The target is the DED domain of CASP8 and FADD-like apoptosis regulator from Pongo abelii.

Target sequence: DYRVLMAEIGEDLDKSDVSSLIFLMKDYMGRGKISKEKSFLDLVVELEKLNLVAPDQLDLLEKCLKNIHRIDLKTKIQK

Starting antibody Fv, with VH and VL each numbered sequentially: VH: QVQLVQSGAEVKKPGASVKVSCKASGYGFDKAAIEWVRQAPRQGLEWMGEILIKVDFTRLNQKFKDRVTMTRDTSTSTVYMELSSLRSEDTAVYYCARKNYRIGLSYWGQGTLVTVSS VL: DIVMTQTPLSLSVTPGQPASISCRSSQSLVNIEGILDLYWYLHKPGQPPQLLIYEASNRASGVPDRFSGSGSGTDFTLKISRVEAEDVGVYYCMQSRQLPRTFGGGTKVEIK

Predicted starting complex, target first:
């Protein structure tokens, strides 16, 4: 279940991980869209609004998790 | 100012490959998303795919999935689109365009004519 | 893929008169924030396409206010309140709600 998967990933990310993901993706989000965001789930919602993440479009998230060295979570998405 | 300059026209035989370059100047190349759109003679516009430069991530129109590769070279501020196994129906003008988040494709290259003929 | 259907295929307009172009999508273009992922482009011969309208109703920078977009769900309209010679070209709608991004077939606008 997509929503359960996103919640599980968010529980497993610490604040540093989330900050790194936001840094990687902020250039693709509108100005001001992520300035107040603090959680992984908030980031996912913003990426969904931009059609960058969807239940059948998780490739970007996998790439970003790999880039911040969370290959364990990338592998979890692939299952 | 953002400018996109594409490589010159090419003539290819069926079965060959073509690699079109798109060199960006101006602000924020590493922040850009570059999209590729083509137009065959007397046809409309057709989206081919996009590359998100900073994360080196591509999304491709499934119509082309096995034939299109998009890459970037940040040292030269250049994006490449390579189309393999060319067919006559691939004859088209190929455009690169910079996506500006929710605003859309705001900056376009001048276009590159690729002609596929025996 | 989302199919985009434009009508008419062509318009011949007396200068200074209004023009209206219709675009219909096979699926809703409303995203989860309630925003319409619909865009209008003008393609003049010898030039690359230029963005006119984003998110159904917002004019891109530098686009004259005689251009306006409207619509909902699956039905969208581009209006030119007073057509000028510089407005000649082929107009395309594009959806960005779903990949692949898809364009309408185009509407050629010319002056009679």
């Amino acid at each position: 279940d997509y929503r359960v998967l996103m919640a599980e990933i968010g529980e497993d990310l610490d604040k540093s991980d989330v900050s790194s993901l936001i840094f990687l993706m902020k250039d693709y989000m509108g100005r001001g869209k992520i300035s107040k965001e603090k959680s992984f789930l908030d980031l996912v919602v913003e990426l969904e609004k931009l059609n960058l993440v969807a239940p059948d479009q998780l490739d970007l998230l996998e790439k970003c998790l790999k880039n911040i060295h969370r290959i364990d979570l990338k592998t979890k998405i692939q299952k | 100012q953002v400018q996109l300059v594409q490589s010159g026209a090419e003539v290819k035989k069926p079965g060959a490959s073509v690699k079109v370059s798109c060199k960006a100047s101006g602000y924020g190349f590493d922040k850009a998303a570059i999209e590729w759109v083509r137009q065959a003679p007397r046809q409309g516009l057709e989206w081919m795919g996009e590359i998100l430069i900073k994360v080196d991530f591509t999304r491709l129109n499934q119509k082309f999935k096995d034939r299109v590769t998009m890459t970037r070279d940040t040292s030269t501020s250049t994006v490449y689109m390579e189309l393999s196994s060319l067919r006559s129906e691939d004859t088209a003008v190929y455009y690169c365009a910079r996506k500006n988040y929710r605003i859309g494709l705001s900056y376009w290259g001048q276009g590159t004519l690729v002609t596929v003929s025996s | 893929d989302i199919v985009m259907t434009q009508t008419p295929l062509s318009l011949s307009v007396t200068p200074g008169q209004p023009a209206s172009i219709s675009c219909r999508s096979s699926q809703s273009l409303v995203n989860i924030e309630g925003i319409l992922d619909l865009y209008w482009y003008l393609h003049k011969p010898g030039q690359p396409p230029q963005l006119l309208i984003y998110e159904a109703s917002n004019r891109a920078s530098g686009v004259p206010d005689r251009f306006s977009g409207s619509g909902s769900g699956t039905d969208f309209t581009l209006k030119i309140s007073r057509v000028e010679a510089e407005d000649v070209g082929v107009y395309y709608c594009m959806q960005s709600r779903q990949l692949p991004r898809t364009f309408g077939g185009g509407t050629k606008v010319e002056i009679k």

The structures and binding effects described here, however plausible, are computed predictions and have not been measured.

## Variant 1: CDR-H2 and CDR-L1

With VH K54M, VH F57N and VL E33S, the Fv is predicted to bind as poorly as its parent, the starting design. The substitutions remove two charges and an aromatic ring. Neither molecule can be placed reliably on the target, and the changes are dropped.

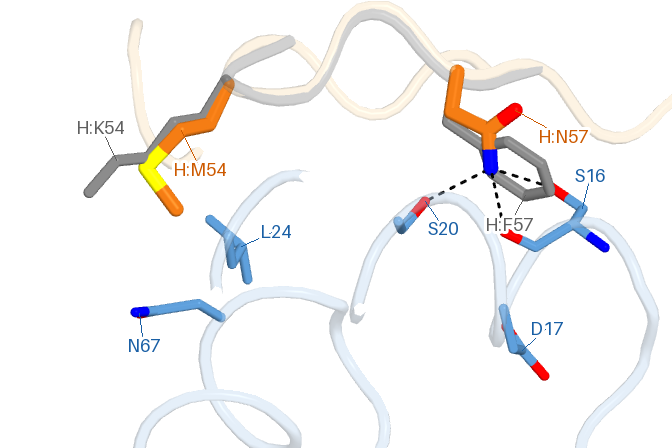
VH K54M and F57N near target Ser20, Leu24 and Asn67, with the parent overlaid on the variant's pose, old side chains in gray, new ones in orange and target residues in blue. The close-ups each come from a single predicted structure, whose polar contacts are dashed; the description keeps to bonds found in a majority of the models.

## Variant 2: CDR-H1 and CDR-H2

VH K31H, A32F and K54H leave predicted affinity just as low. Two lysines become largely neutral histidines and a methyl side chain gains a phenyl ring, but no dependable binding mode emerges. The parent stays.

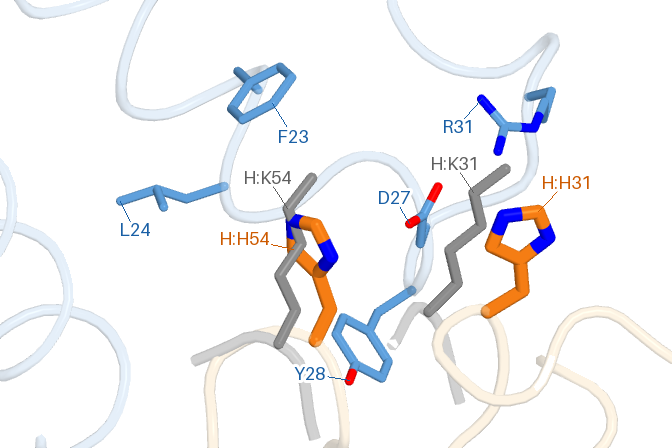
VH K54H and K31H with target Phe23, Leu24, Asp27 and Tyr28.

## Variant 3: VH 30, 53 and 55

The combination of VH D30T, I53P and V55I scores level with the parent in silico and is set aside. It removes an acid, constrains the CDR-H2 backbone and lengthens an aliphatic side chain, yet the placement of the Fv remains uncertain.

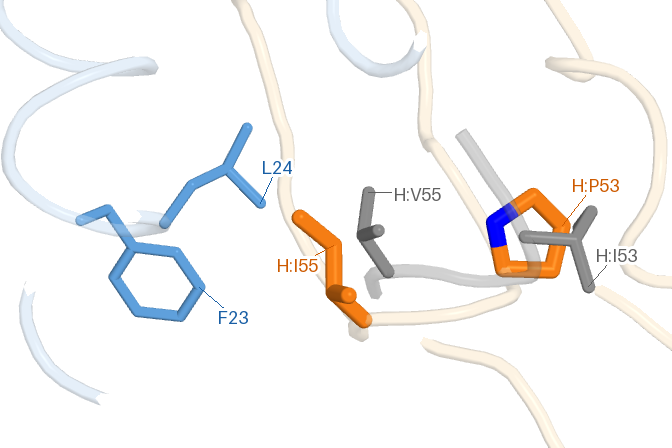
VH V55I and I53P near target Phe23 and Leu24, with the parent overlaid on the variant's pose.

## Variant 4: CDR-H1 and CDR-L1

VH K31I, VH A32Q and VL E33F bring no predicted improvement. Exchanging two charges for hydrophobic groups and adding an amide still gives no trustworthy complex, so the starting design remains the parent.

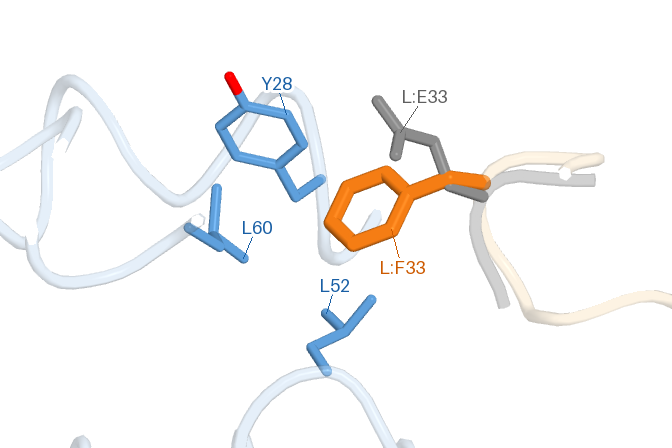
VL E33F near target Tyr28, Leu52 and Leu60, with the parent superposed on the variant's pose.

## Variant 5: VH 53 and 55

VH I53P and V55I, this time without VH D30T, fare as poorly in the prediction as the parent. With either aspartate or threonine at VH 30, the pair fails to establish a defined interface, and it is not kept.

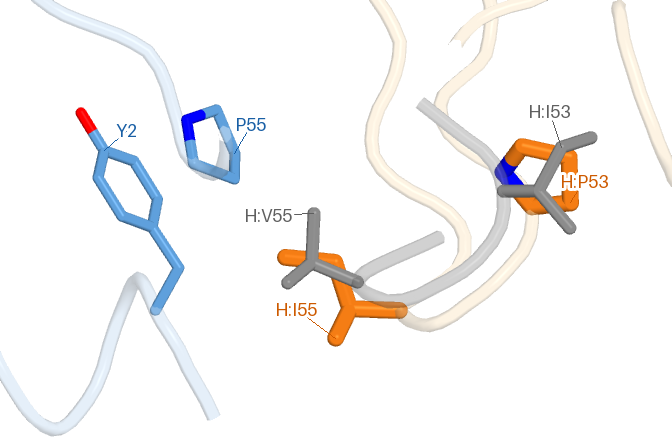
VH V55I and I53P near target Tyr2 and Pro55, with the parent superposed on the variant's pose.

## Variant 6: VH 31, 52 and 53

For VH K31H, L52V and I53V, predicted binding is again unchanged. Trimming two aliphatic side chains and replacing a lysine leaves the model too uncertain for its contacts to be interpreted. The parent is retained.

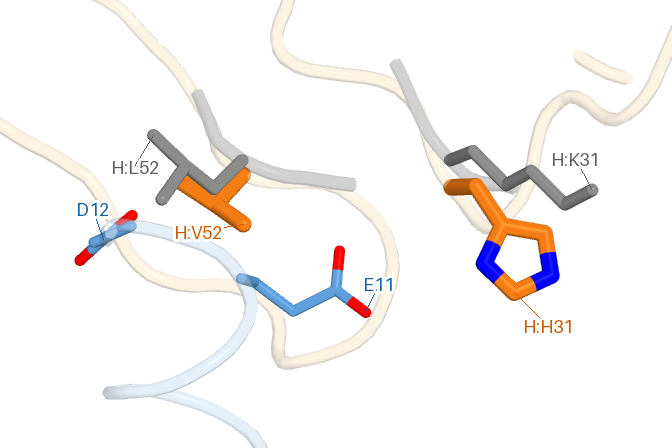
VH L52V and K31H near target Glu11 and Asp12, with the parent overlaid on the variant's pose.

## Variant 7: VH 55 and VL 99

The variant carrying VH V55I and VL L99V is predicted to bind far better and becomes the parent. The Fv now adopts a well-defined position. VH Ile55, in CDR-H2, rests against Leu24 on a target helix, while VL Val99, in CDR-L3, only grazes target Gln57.

Isoleucine has one more carbon than valine and may fit the nonpolar surface at target Leu24 more fully. It did not rescue variants 3 and 5, however, where it accompanied VH Pro53 and VL Leu99. Any benefit therefore seems to depend on context, and the gain belongs to the two substitutions jointly.

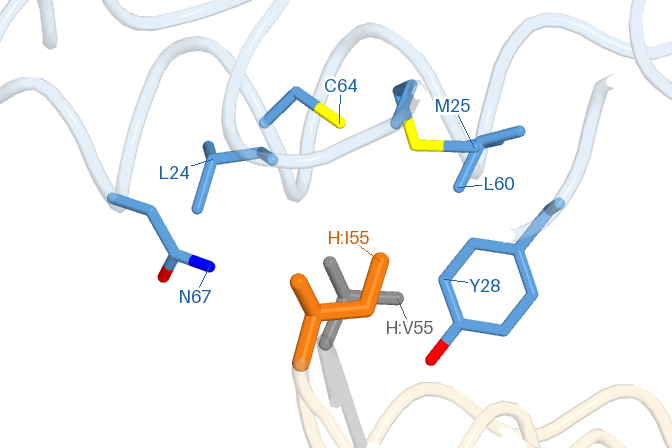
VH V55I with target Leu24, Met25, Tyr28 and Leu60.

## Variant 8: VH 57 and 101

With VH F57Y and Y101L, predicted affinity is lower, and variant 7 remains the parent. VH Phe57 lies against target Asp59, Leu60 and Lys63. Tyrosine preserves that packing and adds hydrogen bonds to target Gln57 and Asp59. In CDR-H3, VH Tyr101 contacts target Tyr28 and Leu52, whereas leucine meets target Tyr28 and Met29. Elsewhere, VH Ile55 reaches target Met25 and VH Arg59 reaches target Leu52, but VL Ile32 loses target Lys49.

Leucine may be a poor replacement for a flat aromatic face, or the new hydrogen bonds may not repay the cost of desolvating a hydroxyl. This variant cannot distinguish the two explanations.

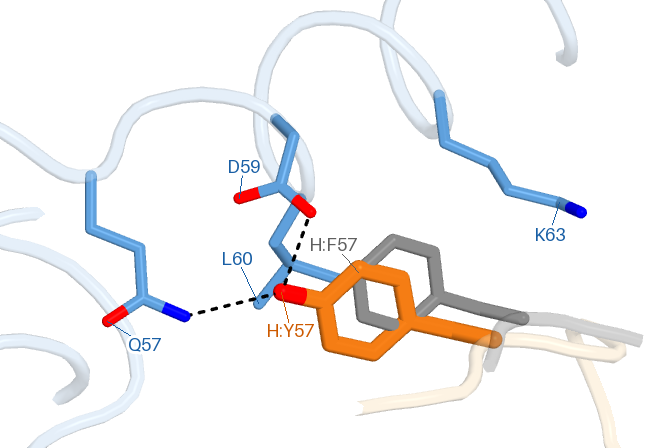
VH F57Y with target Gln57, Asp59, Leu60 and Lys63.

## Variant 9: CDR-H1 and CDR-L3

VH A32Y, VL S96T and VL Q98R together outperform the parent in silico and are carried forward. VL Gln98 has no stable partner, but the longer, positively charged arginine forms a salt bridge with Asp56 in a target loop. VL Thr96 keeps serine's backbone hydrogen bond to target Asn51, and VH Tyr32, like alanine, only brushes target Tyr28. In addition, VH Asp30 gains a backbone hydrogen bond to target Tyr28, and VH Arg59 settles against target Gln57.

The new charge pair is a plausible contributor, although none of the three substitutions is tested alone.

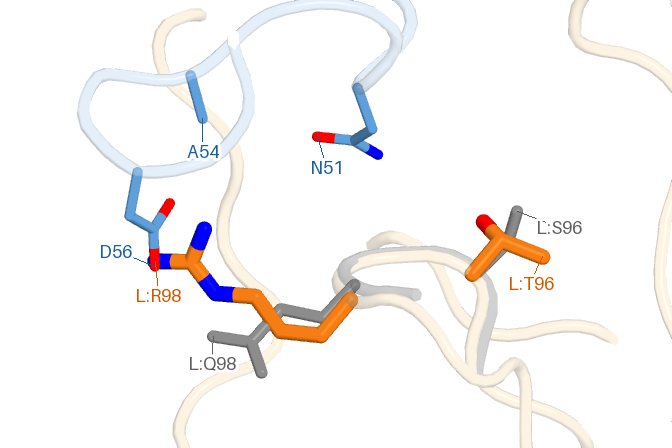
VL S96T and Q98R with target Asn51, Ala54 and Asp56.

## Variant 10: VH 32 and 102

VH Y32V with R102E is predicted to bind about as well as the parent, which remains variant 9. VH 32 stays at the margin of target Tyr28. VH Arg102 leans on target Leu50 but sits near the like charge of target Lys33. Glutamate gives up that packing, removes the repulsion and accepts a hydrogen bond from the backbone of target Gly30.

Other contacts shift too, with VH Tyr101 exchanging target Gly30 for target Leu52. Gains and losses may cancel, or both substituted positions may simply be tolerant.

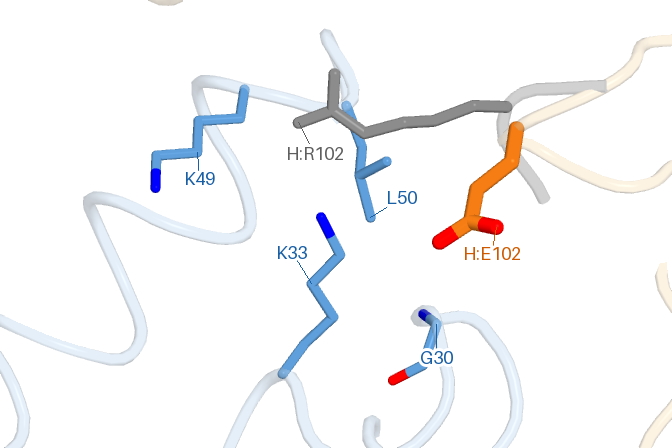
VH R102E with target Gly30, Lys33, Lys49 and Leu50.

## Variant 11: VH 52 and VL 97

VH L52W with VL R97Q comes out behind in the prediction and is discarded. VH Leu52 touches target Tyr28, and the larger indole also spreads over target Met25, Leu52 and Leu60. Its neighbors rearrange: VH Tyr101 leaves target Tyr28 and Gly30 for target Leu52, and VH Lys54 loses target Phe23. Meanwhile, the hydrogen bond from VL Arg97 to target Asn51 dwindles to a glancing contact with the shorter glutamine.

Crowding by tryptophan, the missing hydrogen bond, or both could account for the result. Broader contact at one position does not ensure a better interface overall.

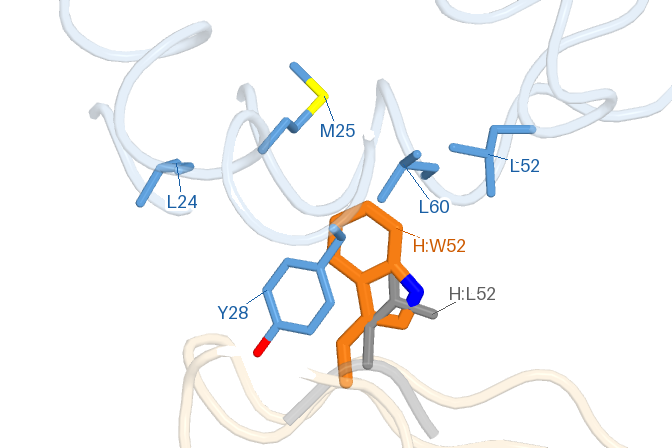
VH L52W with target Met25, Tyr28, Leu52 and Leu60.

## Variant 12: VH 31, 32 and 55

VH K31I, joined by the reversions VH Y32A and I55V, underperforms in silico, so variant 9 stays the parent. VH Lys31 both lies against target Asp27 and forms a salt bridge with it, and isoleucine can supply only the packing. VH 32 remains peripheral, and VH Val55 still meets target Leu24. VH Asp30 loses its backbone hydrogen bond to target Tyr28, while VH Arg59 moves its hydrogen bond from the backbone of target Leu52 to that of Asn51.

A hydrocarbon beside a carboxylate and a smaller group against target Leu24 are both reasonable suspects.

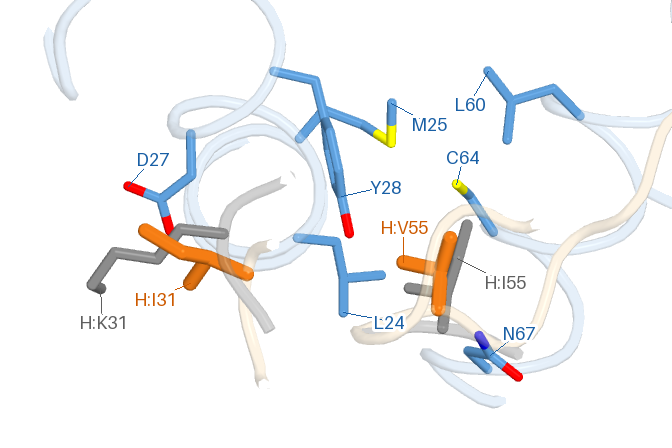
VH I55V and K31I with target Leu24, Met25, Asp27 and Tyr28.

## Variant 13: VH 30, VH 53 and VL 101

With VH D30T, VH I53P and VL R101Y, predicted affinity is higher, and this variant becomes the parent. VH Thr30 retains the backbone hydrogen bond to target Tyr28. VH Pro53, which has no amide hydrogen, replaces isoleucine's backbone hydrogen bond to that tyrosine with packing. VL 101 makes no lasting target contact as either arginine or tyrosine. Elsewhere, VH Tyr101 gains target Leu50 and Leu52, and VH Lys54 loses a salt bridge to target Asp27. VH Arg59 shifts its hydrogen bond to the backbone of target Asn51.

Proline may stiffen CDR-H2 in a useful shape, and VL Tyr101 may act indirectly on neighboring loops. Both VH substitutions were present in variant 3 without effect, so any contribution from them appears to need the rest of this sequence.

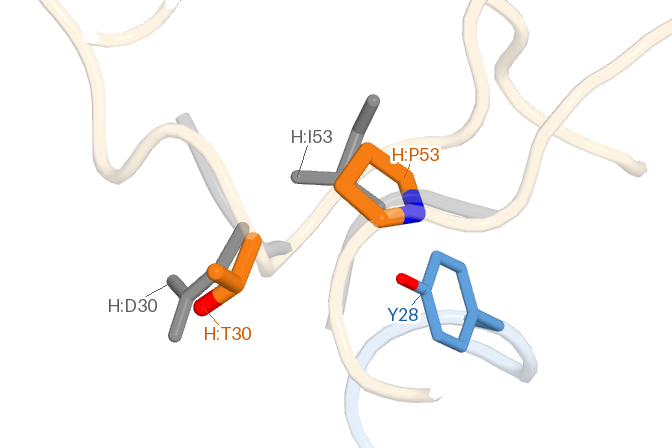
VH D30T and I53P with target Tyr28.

## Variant 14: VH 31, 54 and 55

The Fv bearing VH K31I, K54T and I55V is predicted to bind far worse and is not kept. VH Lys54 lies against target Phe23 and Tyr28. The shorter threonine keeps its contacts with target Tyr28 and adds a hydrogen bond there, but trades target Phe23 for Leu24. VH Ile31 still touches target Asp27, and VH Val55 touches target Leu24 and Met25. Although new hydrogen bonds appear elsewhere, VH Phe57 loses target Lys63, and VH Tyr101 loses target Leu50 and Leu52.

The added polar contacts apparently do not compensate for the lost packing. VH K31I and I55V also occur in variant 12, which casts suspicion on that pair, but the parents differ and the larger drop cannot be assigned to VH K54T alone.

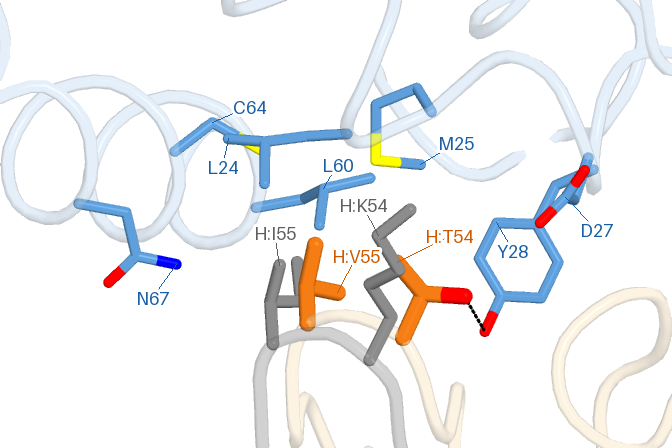
VH I55V and K54T with target Leu24, Met25, Asp27 and Tyr28.

## What the predictions favor

The best design is variant 13, which has a confidently modelled interface and is predicted to bind far better than the start. It carries VH D30T, A32Y, I53P and V55I, and VL S96T, Q98R, L99V and R101Y.

Final sequence: VH: QVQLVQSGAEVKKPGASVKVSCKASGYGFTKYAIEWVRQAPRQGLEWMGEILPKIDFTRLNQKFKDRVTMTRDTSTSTVYMELSSLRSEDTAVYYCARKNYRIGLSYWGQGTLVTVSS VL: DIVMTQTPLSLSVTPGQPASISCRSSQSLVNIEGILDLYWYLHKPGQPPQLLIYEASNRASGVPDRFSGSGSGTDFTLKISRVEAEDVGVYYCMQTRRVPYTFGGGTKVEIK

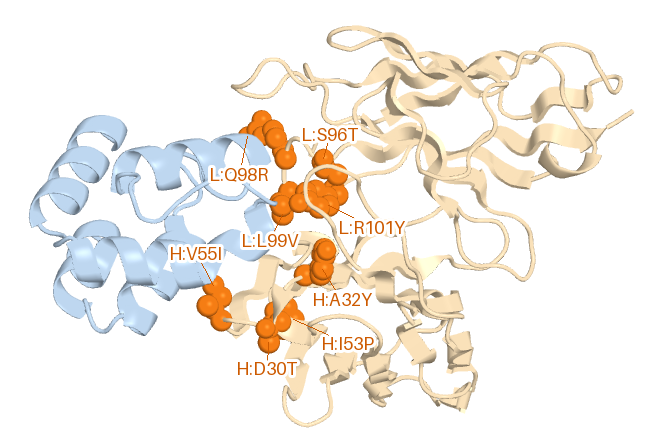
The final complex, with the target in pale blue, the Fv in pale orange and side chains that differ from the start as orange spheres.

The predictions favor surrounding target Tyr28 with nonpolar surface, here from VH Leu52, Pro53, Tyr101 and the stalk of Lys54, supported by backbone hydrogen bonds from VH 30 and 54. Around this center, the preferred design has isoleucine at VH 55 against target Leu24, lysine at VH 31 beside target Asp27, and a long side chain at VH 54 reaching target Phe23. Aromatic rings cover the adjoining surfaces: VH Phe57 at target Asp59, Leu60 and Lys63, and VH Tyr101 at target Leu50 and Leu52.

Target Asn51 is the polar anchor, hydrogen-bonded by VL Asp37, VL Arg97, the backbone of VL Thr96 and VH Arg59, while VL 31 to 33 engage target Glu48 and Lys49. Arginine at VL 98 may help near target Asp56, though that salt bridge is not among the final model's contacts. VH 32 and 102 appear more permissive.

The predictions disfavor pairing isoleucine at VH 31 with valine at VH 55, tryptophan at VH 52 with glutamine at VL 97, and tyrosine at VH 57 with leucine at VH 101. These warnings apply to combinations, and in each the new contacts come at the expense of established ones.